Biochemist: The target is a plasmid stabilization protein from the Parcubacteria group, possibly one domain of it: MIITALFYSSKFITELRRLPEDIIILATKKEQIFKDNPLHPSLRLHQLHGKLKGLWSVSITGAYRIIFERQNNGDILFVSIGKHDIYRNL

The starting design is a 94-residue minibinder: MSKDDVVPFPGVKSFEDVVEQVKKLIELRKKNPKKFVKKAELLEFHVIAIVKKRALGEALFKGLIEGDEKAVKKALKEIEKAIKELEEEEKKKQ

Here is the predicted structure of the unmutated complex.
């Protein structure tokens, strides 16, 4: 996976602000690992299926994840962050 | 999705990156206040992650939003100091 640039939706930013401080710190660390090596094992990168087809998931913790969309040119759009229930709001 | 709902941000790893983003934000505030606020929020979160102190990121964000150059400079000095302290703590563990 080649990453050209990172983009952030307003939804992602709003959700990030509401997270506990320790999760914000860890999420940003995972974002940096993702930029350096999106296939790093700690990220548990995987594609979503069904109604979420076209979206991807990166693990922050066992409970928290980042959901992103990959653009044709390699741009990444972070669309949501949070716990398991974020899938209902996608 | 409207263009105002999506903002780019390259992220930051070092104090020099923080300074570069602050310079870009000052110019962006003049051109596009909505995108400025969103990018300032992203810088705030990246600073928190670097210095591991929410208060320092918040101080920088508030200074930027209020257009308070003195507050921004003060926050940058504190951020630089915090980064140096974290680097010194890592040396002691070696």
């Amino acid at each position: 996976m080649i990453i050209t640039a990172l983009f952030y939706s307003s939804k992602f930013i709003t959700e990030l602000r509401r997270l506990p401080e320790d999760i914000i710190i860890l999420a940003t660390k995972k974002e940096q690992i993702f930029k350096d090596n999106p296939l790093h094992p700690s990220l548990r990168l995987h594609q979503l299926h069904g109604k979420l087809k076209g979206l991807w998931s990166v693990s922050i913790t066992g409970a928290y994840r980042i959901i992103f969309e990959r653009q044709n040119n390699g741009d990444i759009l972070f669309v949501s962050i949070g716990k398991h229930d974020i899938y209902r709001n996608l | 999705m409207s263009k105002d709902d999506v903002v780019p941000f390259p992220g930051v790893k070092s104090f020099e990156d923080v300074v570069e983003q602050v310079k870009k934000l000052i110019e962006l505030r003049k051109k596009n206040p909505k995108k400025f606020v969103k990018k300032a929020e992203l810088l705030e979160f990246h600073v928190i992650a670097i210095v591991k102190k929410r208060a320092l990121g918040e101080a920088l964000f508030k200074g930027l939003i209020e257009g308070d150059e003195k507050a921004v400079k003060k926050a940058l000095k504190e951020i630089e100091k915090a980064i140096k302290e974290l680097e010194e703590e890592e040396k002691k563990k070696q």

Where do they meet?

Structural biologist: A binder loop runs along the target strand carrying L6, F7 and Y8, while the binder's second helix lies against target helices bearing I13, R17, I24, T28 and E31. None of these binders has been made or tested; all structures and outcomes are predictions.

Biochemist: Up, down or flat: how does H46→N affect binding?

Structural biologist: Down, in the prediction. H46, on the binder's second helix, rests against target T28 and hydrogen-bonds to E31. Asparagine may be too short to do both, though the variant has no reliable pose to inspect.

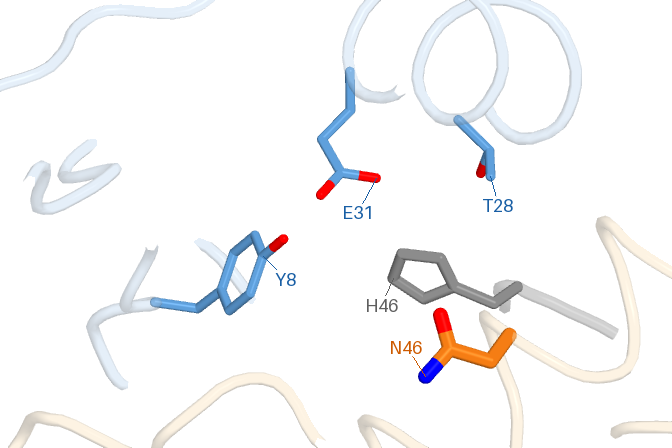
H46→N, with the old side chain gray, the new one orange, and target Y8, T28 and E31 blue. These views use one predicted model apiece and draw its polar contacts as dashes; the description keeps to bonds found in a majority of the models.

Biochemist: What does F9→W do to affinity?

Structural biologist: It lowers predicted affinity. This loop phenylalanine touches target Y8 and pairs its backbone with L6. The variant's placement is uncertain, so excess bulk is only a possible explanation.

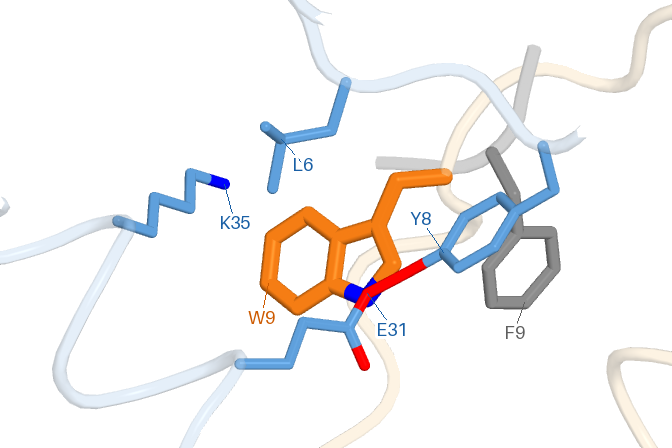
F9→W with target L6, Y8, E31 and K35.

Biochemist: Could H46→M boost binding?

Structural biologist: No, it is expected to reduce binding. Methionine could plausibly cover target T28 but cannot donate histidine's hydrogen bond to E31. No dependable structure emerges to check that.

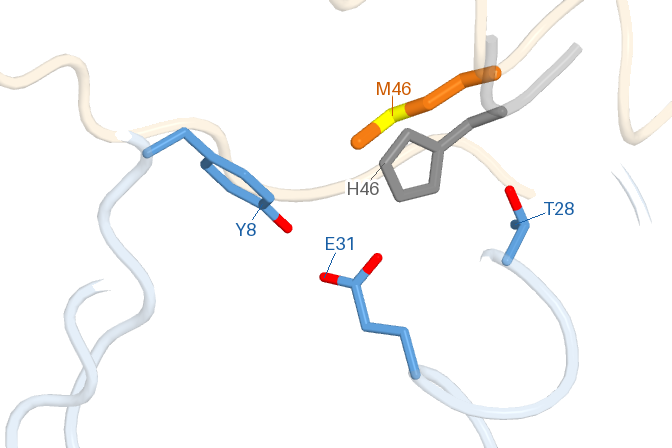
H46→M with target Y8, T28 and E31.

Biochemist: Does A49→K send binding up, down or nowhere?

Structural biologist: Far down, as modelled. This second-helix alanine sits against target T28, where a long, charged lysine probably lacks room. How the variant would sit is unclear.

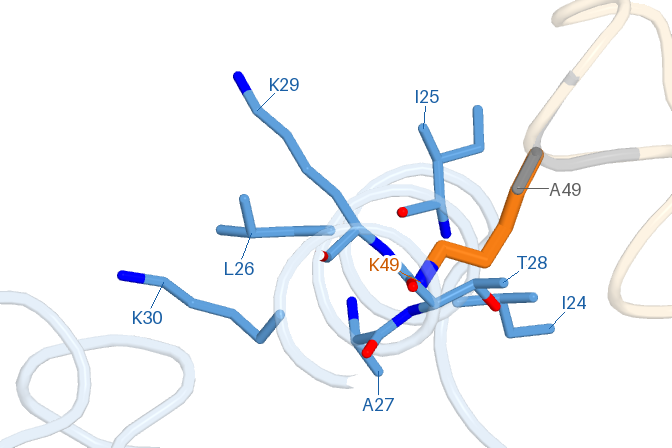
A49→K laid onto the earlier design's pose, with target I24 through K30.

Biochemist: What does R54→E do to affinity?

Structural biologist: Predicted affinity falls sharply. R54, in the binder's third helix, leans on target E21 and hydrogen-bonds to it through its backbone. Glutamate may repel E21, although there is no trustworthy pose to show it.

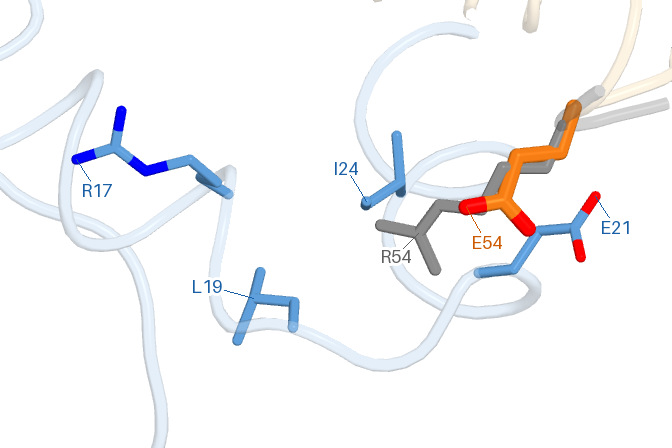
R54→E with target R17, L19, E21 and I24.

Biochemist: Could K38→M strengthen binding?

Structural biologist: Yes, the predicted gain is large. On the second helix, lysine touches target I13, while methionine touches both I13 and S10. An uncharged, greasy chain probably suits that patch better, even though binder D5 loses a hydrogen bond to target S10 and binder R54 loses one to target E21. This replaces the start as the best design so far.

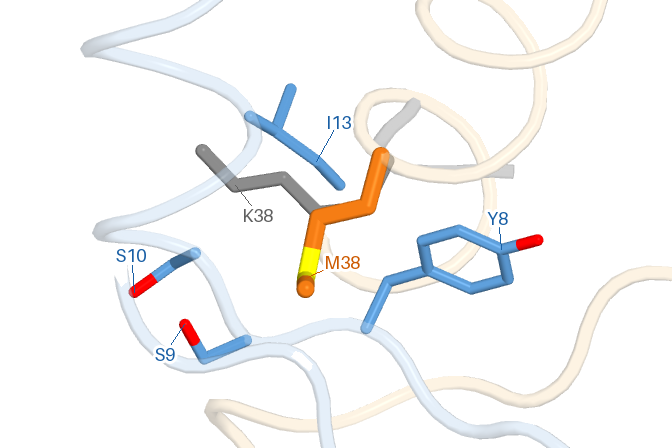
K38→M with target Y8, S9, S10 and I13.

Biochemist: With M38 in place, is binding up, down or flat for F9→I?

Structural biologist: Far down, by prediction. Here phenylalanine touches only target Y8, whereas isoleucine also reaches L6, F7, E31 and F78 and pairs with the L6 backbone. Those added contacts don't explain the loss.

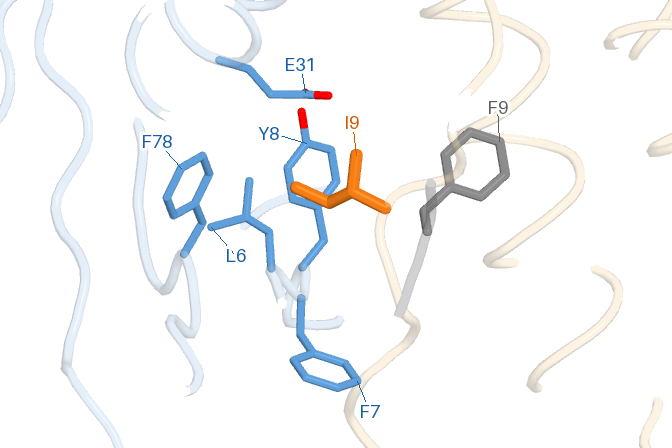
F9→I with target L6, F7, Y8, E31 and F78.

Biochemist: How does L42→W change affinity?

Structural biologist: It greatly lowers computed affinity. This second-helix leucine nestles against target Y8 and I13. Tryptophan is probably too large for the space, though the variant cannot be placed reliably.

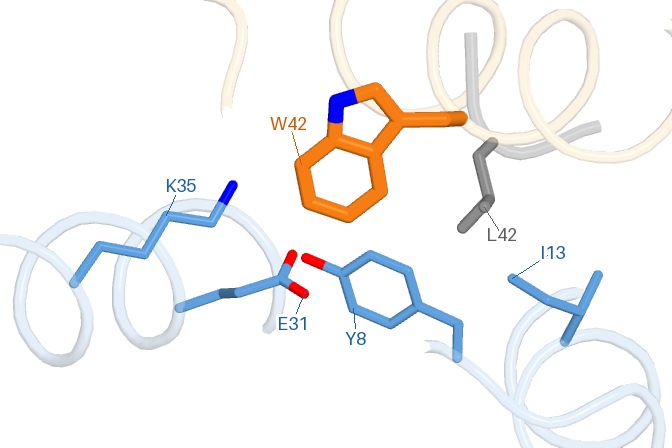
L42→W with target Y8, I13, E31 and K35.

Biochemist: Could F9→H boost binding?

Structural biologist: No, much weaker binding is expected. Histidine keeps the target Y8 contact and adds hydrogen bonds to E31 and the L6 backbone, but binder L42 loses touch with target I13. Taken with tryptophan and isoleucine, this suggests the position prefers a nonpolar ring of phenylalanine's size.

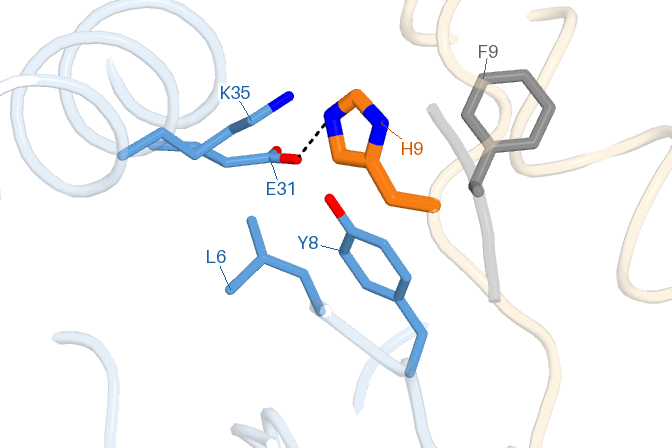
F9→H with target L6, Y8, E31 and K35.

Biochemist: Up, down or flat for K53→R?

Structural biologist: Flat, as predicted. Either loop residue only grazes target E21, so exchanging positive side chains probably matters little. Binder R54 regains its backbone hydrogen bond to target E21, but the replacement isn't kept.

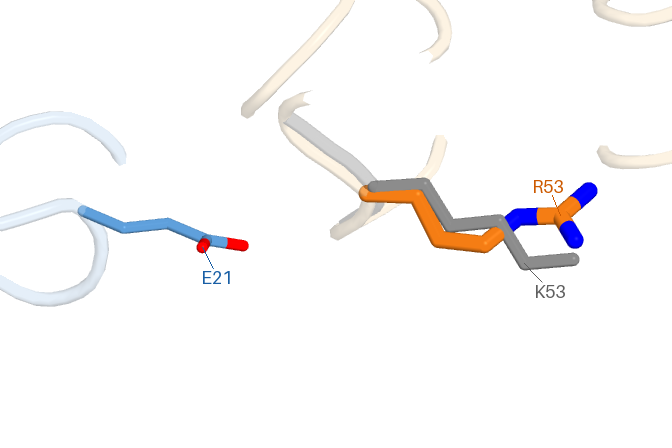
K53→R with target E21.

Biochemist: What does E44→M do to affinity?

Structural biologist: It lowers modelled affinity. This second-helix glutamate forms a salt bridge with target R17, while methionine finds no lasting contact. Losing the charge pair is the likely cost.

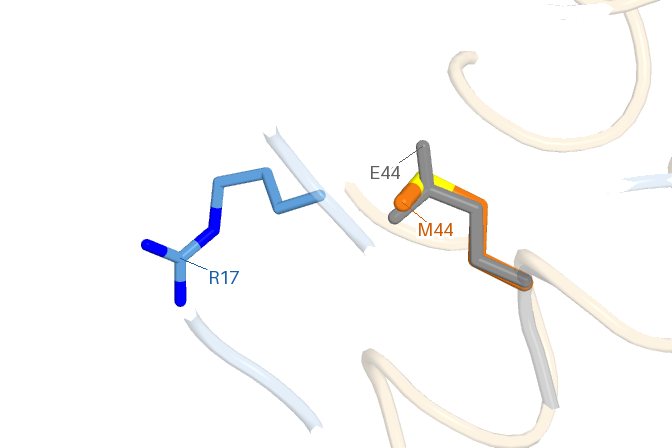
E44→M with target R17.

Biochemist: Could K52→R improve binding?

Structural biologist: No, predicted binding stays level. The loop lysine touches target I25 and lies near the similarly charged K29. Arginine gives up that I25 contact and leaves the like charges close together. The binder keeps K52.

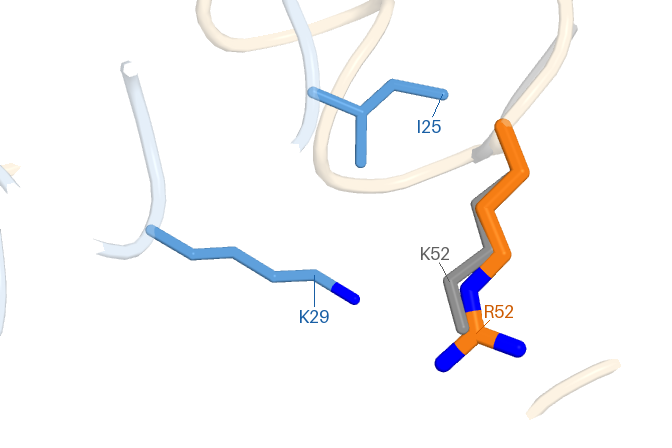
K52→R with target I25 and K29.

Biochemist: Is binding up, down or flat with F61→Y?

Structural biologist: Flat, in the prediction. From the third helix, phenylalanine just brushes target R17. Tyrosine lies against it more fully, apparently to little effect, so the binder keeps F61.

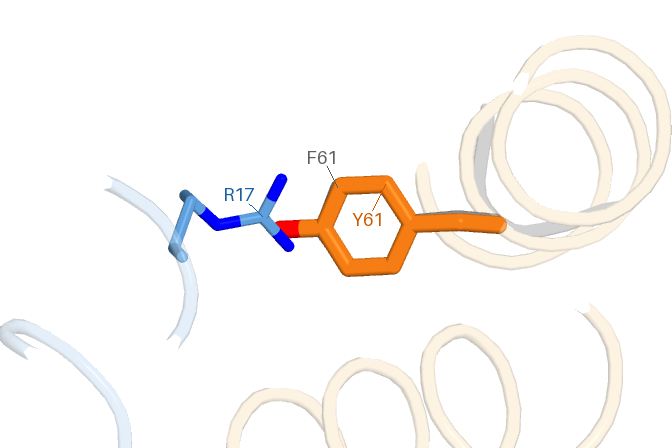
F61→Y with target R17.

Biochemist: What happens to affinity with H46→Y?

Structural biologist: It is predicted to drop. Tyrosine preserves the contact with target T28 and the hydrogen bond to E31, and adds one to Y8, so contacts alone don't account for this. Since asparagine and methionine also lose, histidine may offer a particular combination of size and polarity.

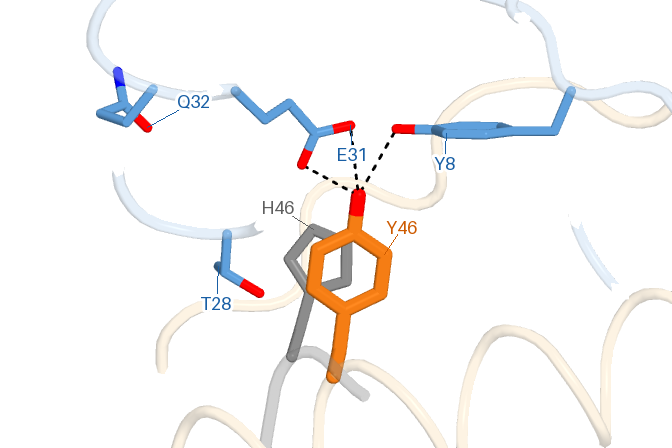
H46→Y with target Y8, T28, E31 and Q32.

Biochemist: Could P8→K boost binding?

Structural biologist: Yes, stronger binding is expected. Both loop residues lie against target F7, but with lysine, binder F9 regains its backbone hydrogen bond to target L6. Removing proline's constraint may help the loop settle along the strand. With K8 and M38, this is the best design so far.

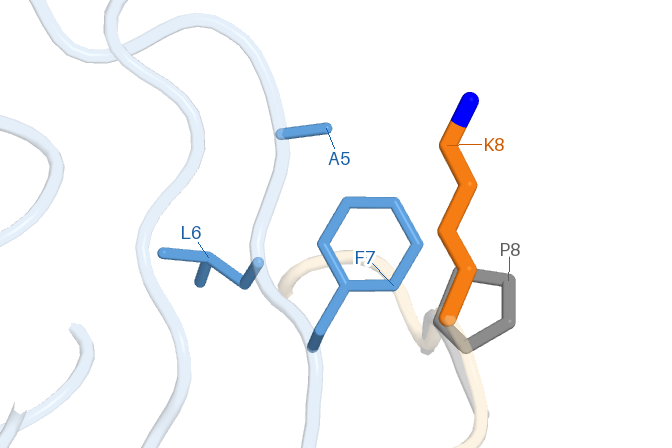
P8→K with target A5, L6 and F7.

Biochemist: Building on that step, is F45→P up, down or flat?

Structural biologist: Up, for computed binding, and it is carried forward. Proline touches target L16, R17 and I24, just as phenylalanine does. Proline usually strains a helix, but its compact ring may let the second helix sit differently. Binder M1, V6 and K52 gain contacts with target L77, Y8 and I25, respectively. Meanwhile, binder D5 and F9 lose backbone hydrogen bonds and binder E41 leaves target I13, so the cause is uncertain.

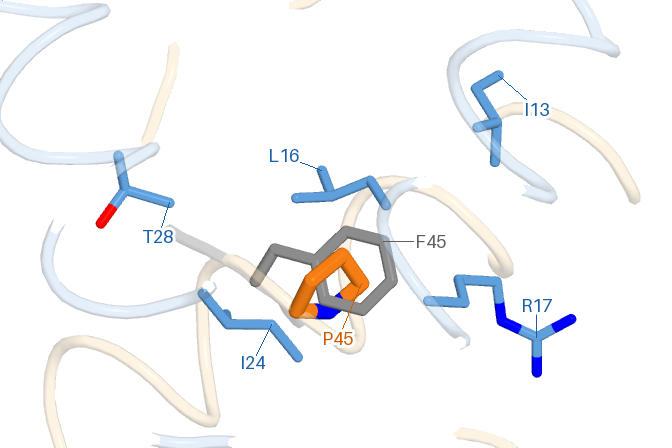
F45→P with target I13, L16, R17, I24 and T28.

Biochemist: What does V6→E do to affinity?

Structural biologist: Nothing meaningful; predicted affinity holds steady. The loop valine touches target F7, Y8 and L77, and glutamate retains only L77. Binder D5 recovers its backbone pairing with target S10, perhaps compensating. Valine stays.

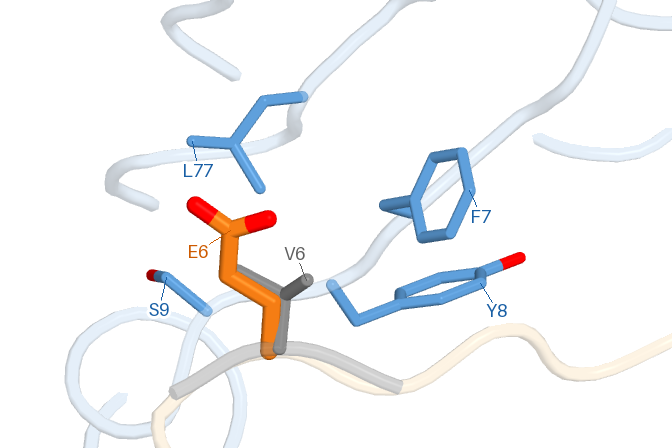
V6→E with target F7, Y8, S9 and L77.

Biochemist: Which design ranks highest overall?

Structural biologist: The one combining K38→M, P8→K and F45→P. It has a confidently modelled interface and is predicted to bind far better than the start.

Its sequence is: MSKDDVVKFPGVKSFEDVVEQVKKLIELRKKNPKKFVMKAELLEPHVIAIVKKRALGEALFKGLIEGDEKAVKKALKEIEKAIKELEEEEKKKQ

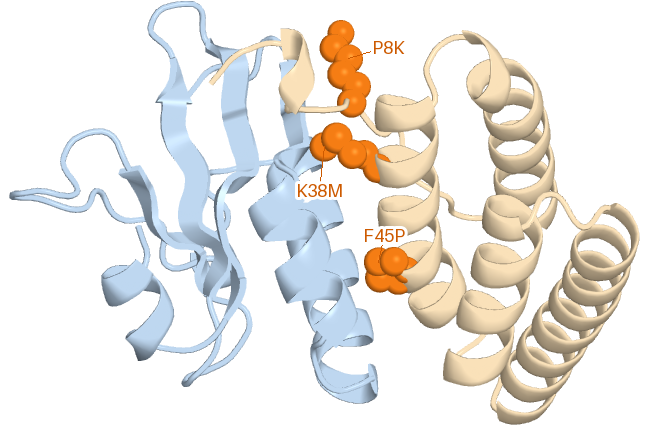
The final complex, with the target pale blue, the binder pale orange, and the side chains changed by P8→K, K38→M and F45→P as orange spheres.

Biochemist: So what does this target want from a binder?

Structural biologist: Along the second helix, the predictions favor modestly sized nonpolar side chains: M38 against target S10 and I13, L42 against target Y8 and I13, P45 against target L16, R17 and I24, and A49 against target I25 and T28. Around them, they favor matched polar partners. Binder E41 and E44 form salt bridges with target R17, binder H46 hydrogen-bonds to target E31, and binder R54 hydrogen-bonds to the target backbone at R17 and L19, close to the acidic E21.

Along the target strand, they favor a loop with V7 paired to the backbone of target Y8, lysine over proline at position 8, and phenylalanine at 9. Binder positions 6, 52, 53 and 61 tolerate the replacements tried.

They argue against bulkier residues at 42 and 49, an acid at 54, removing the acid at 44, and exchanging the binder's F9 or H46, even for a side chain that makes more contacts.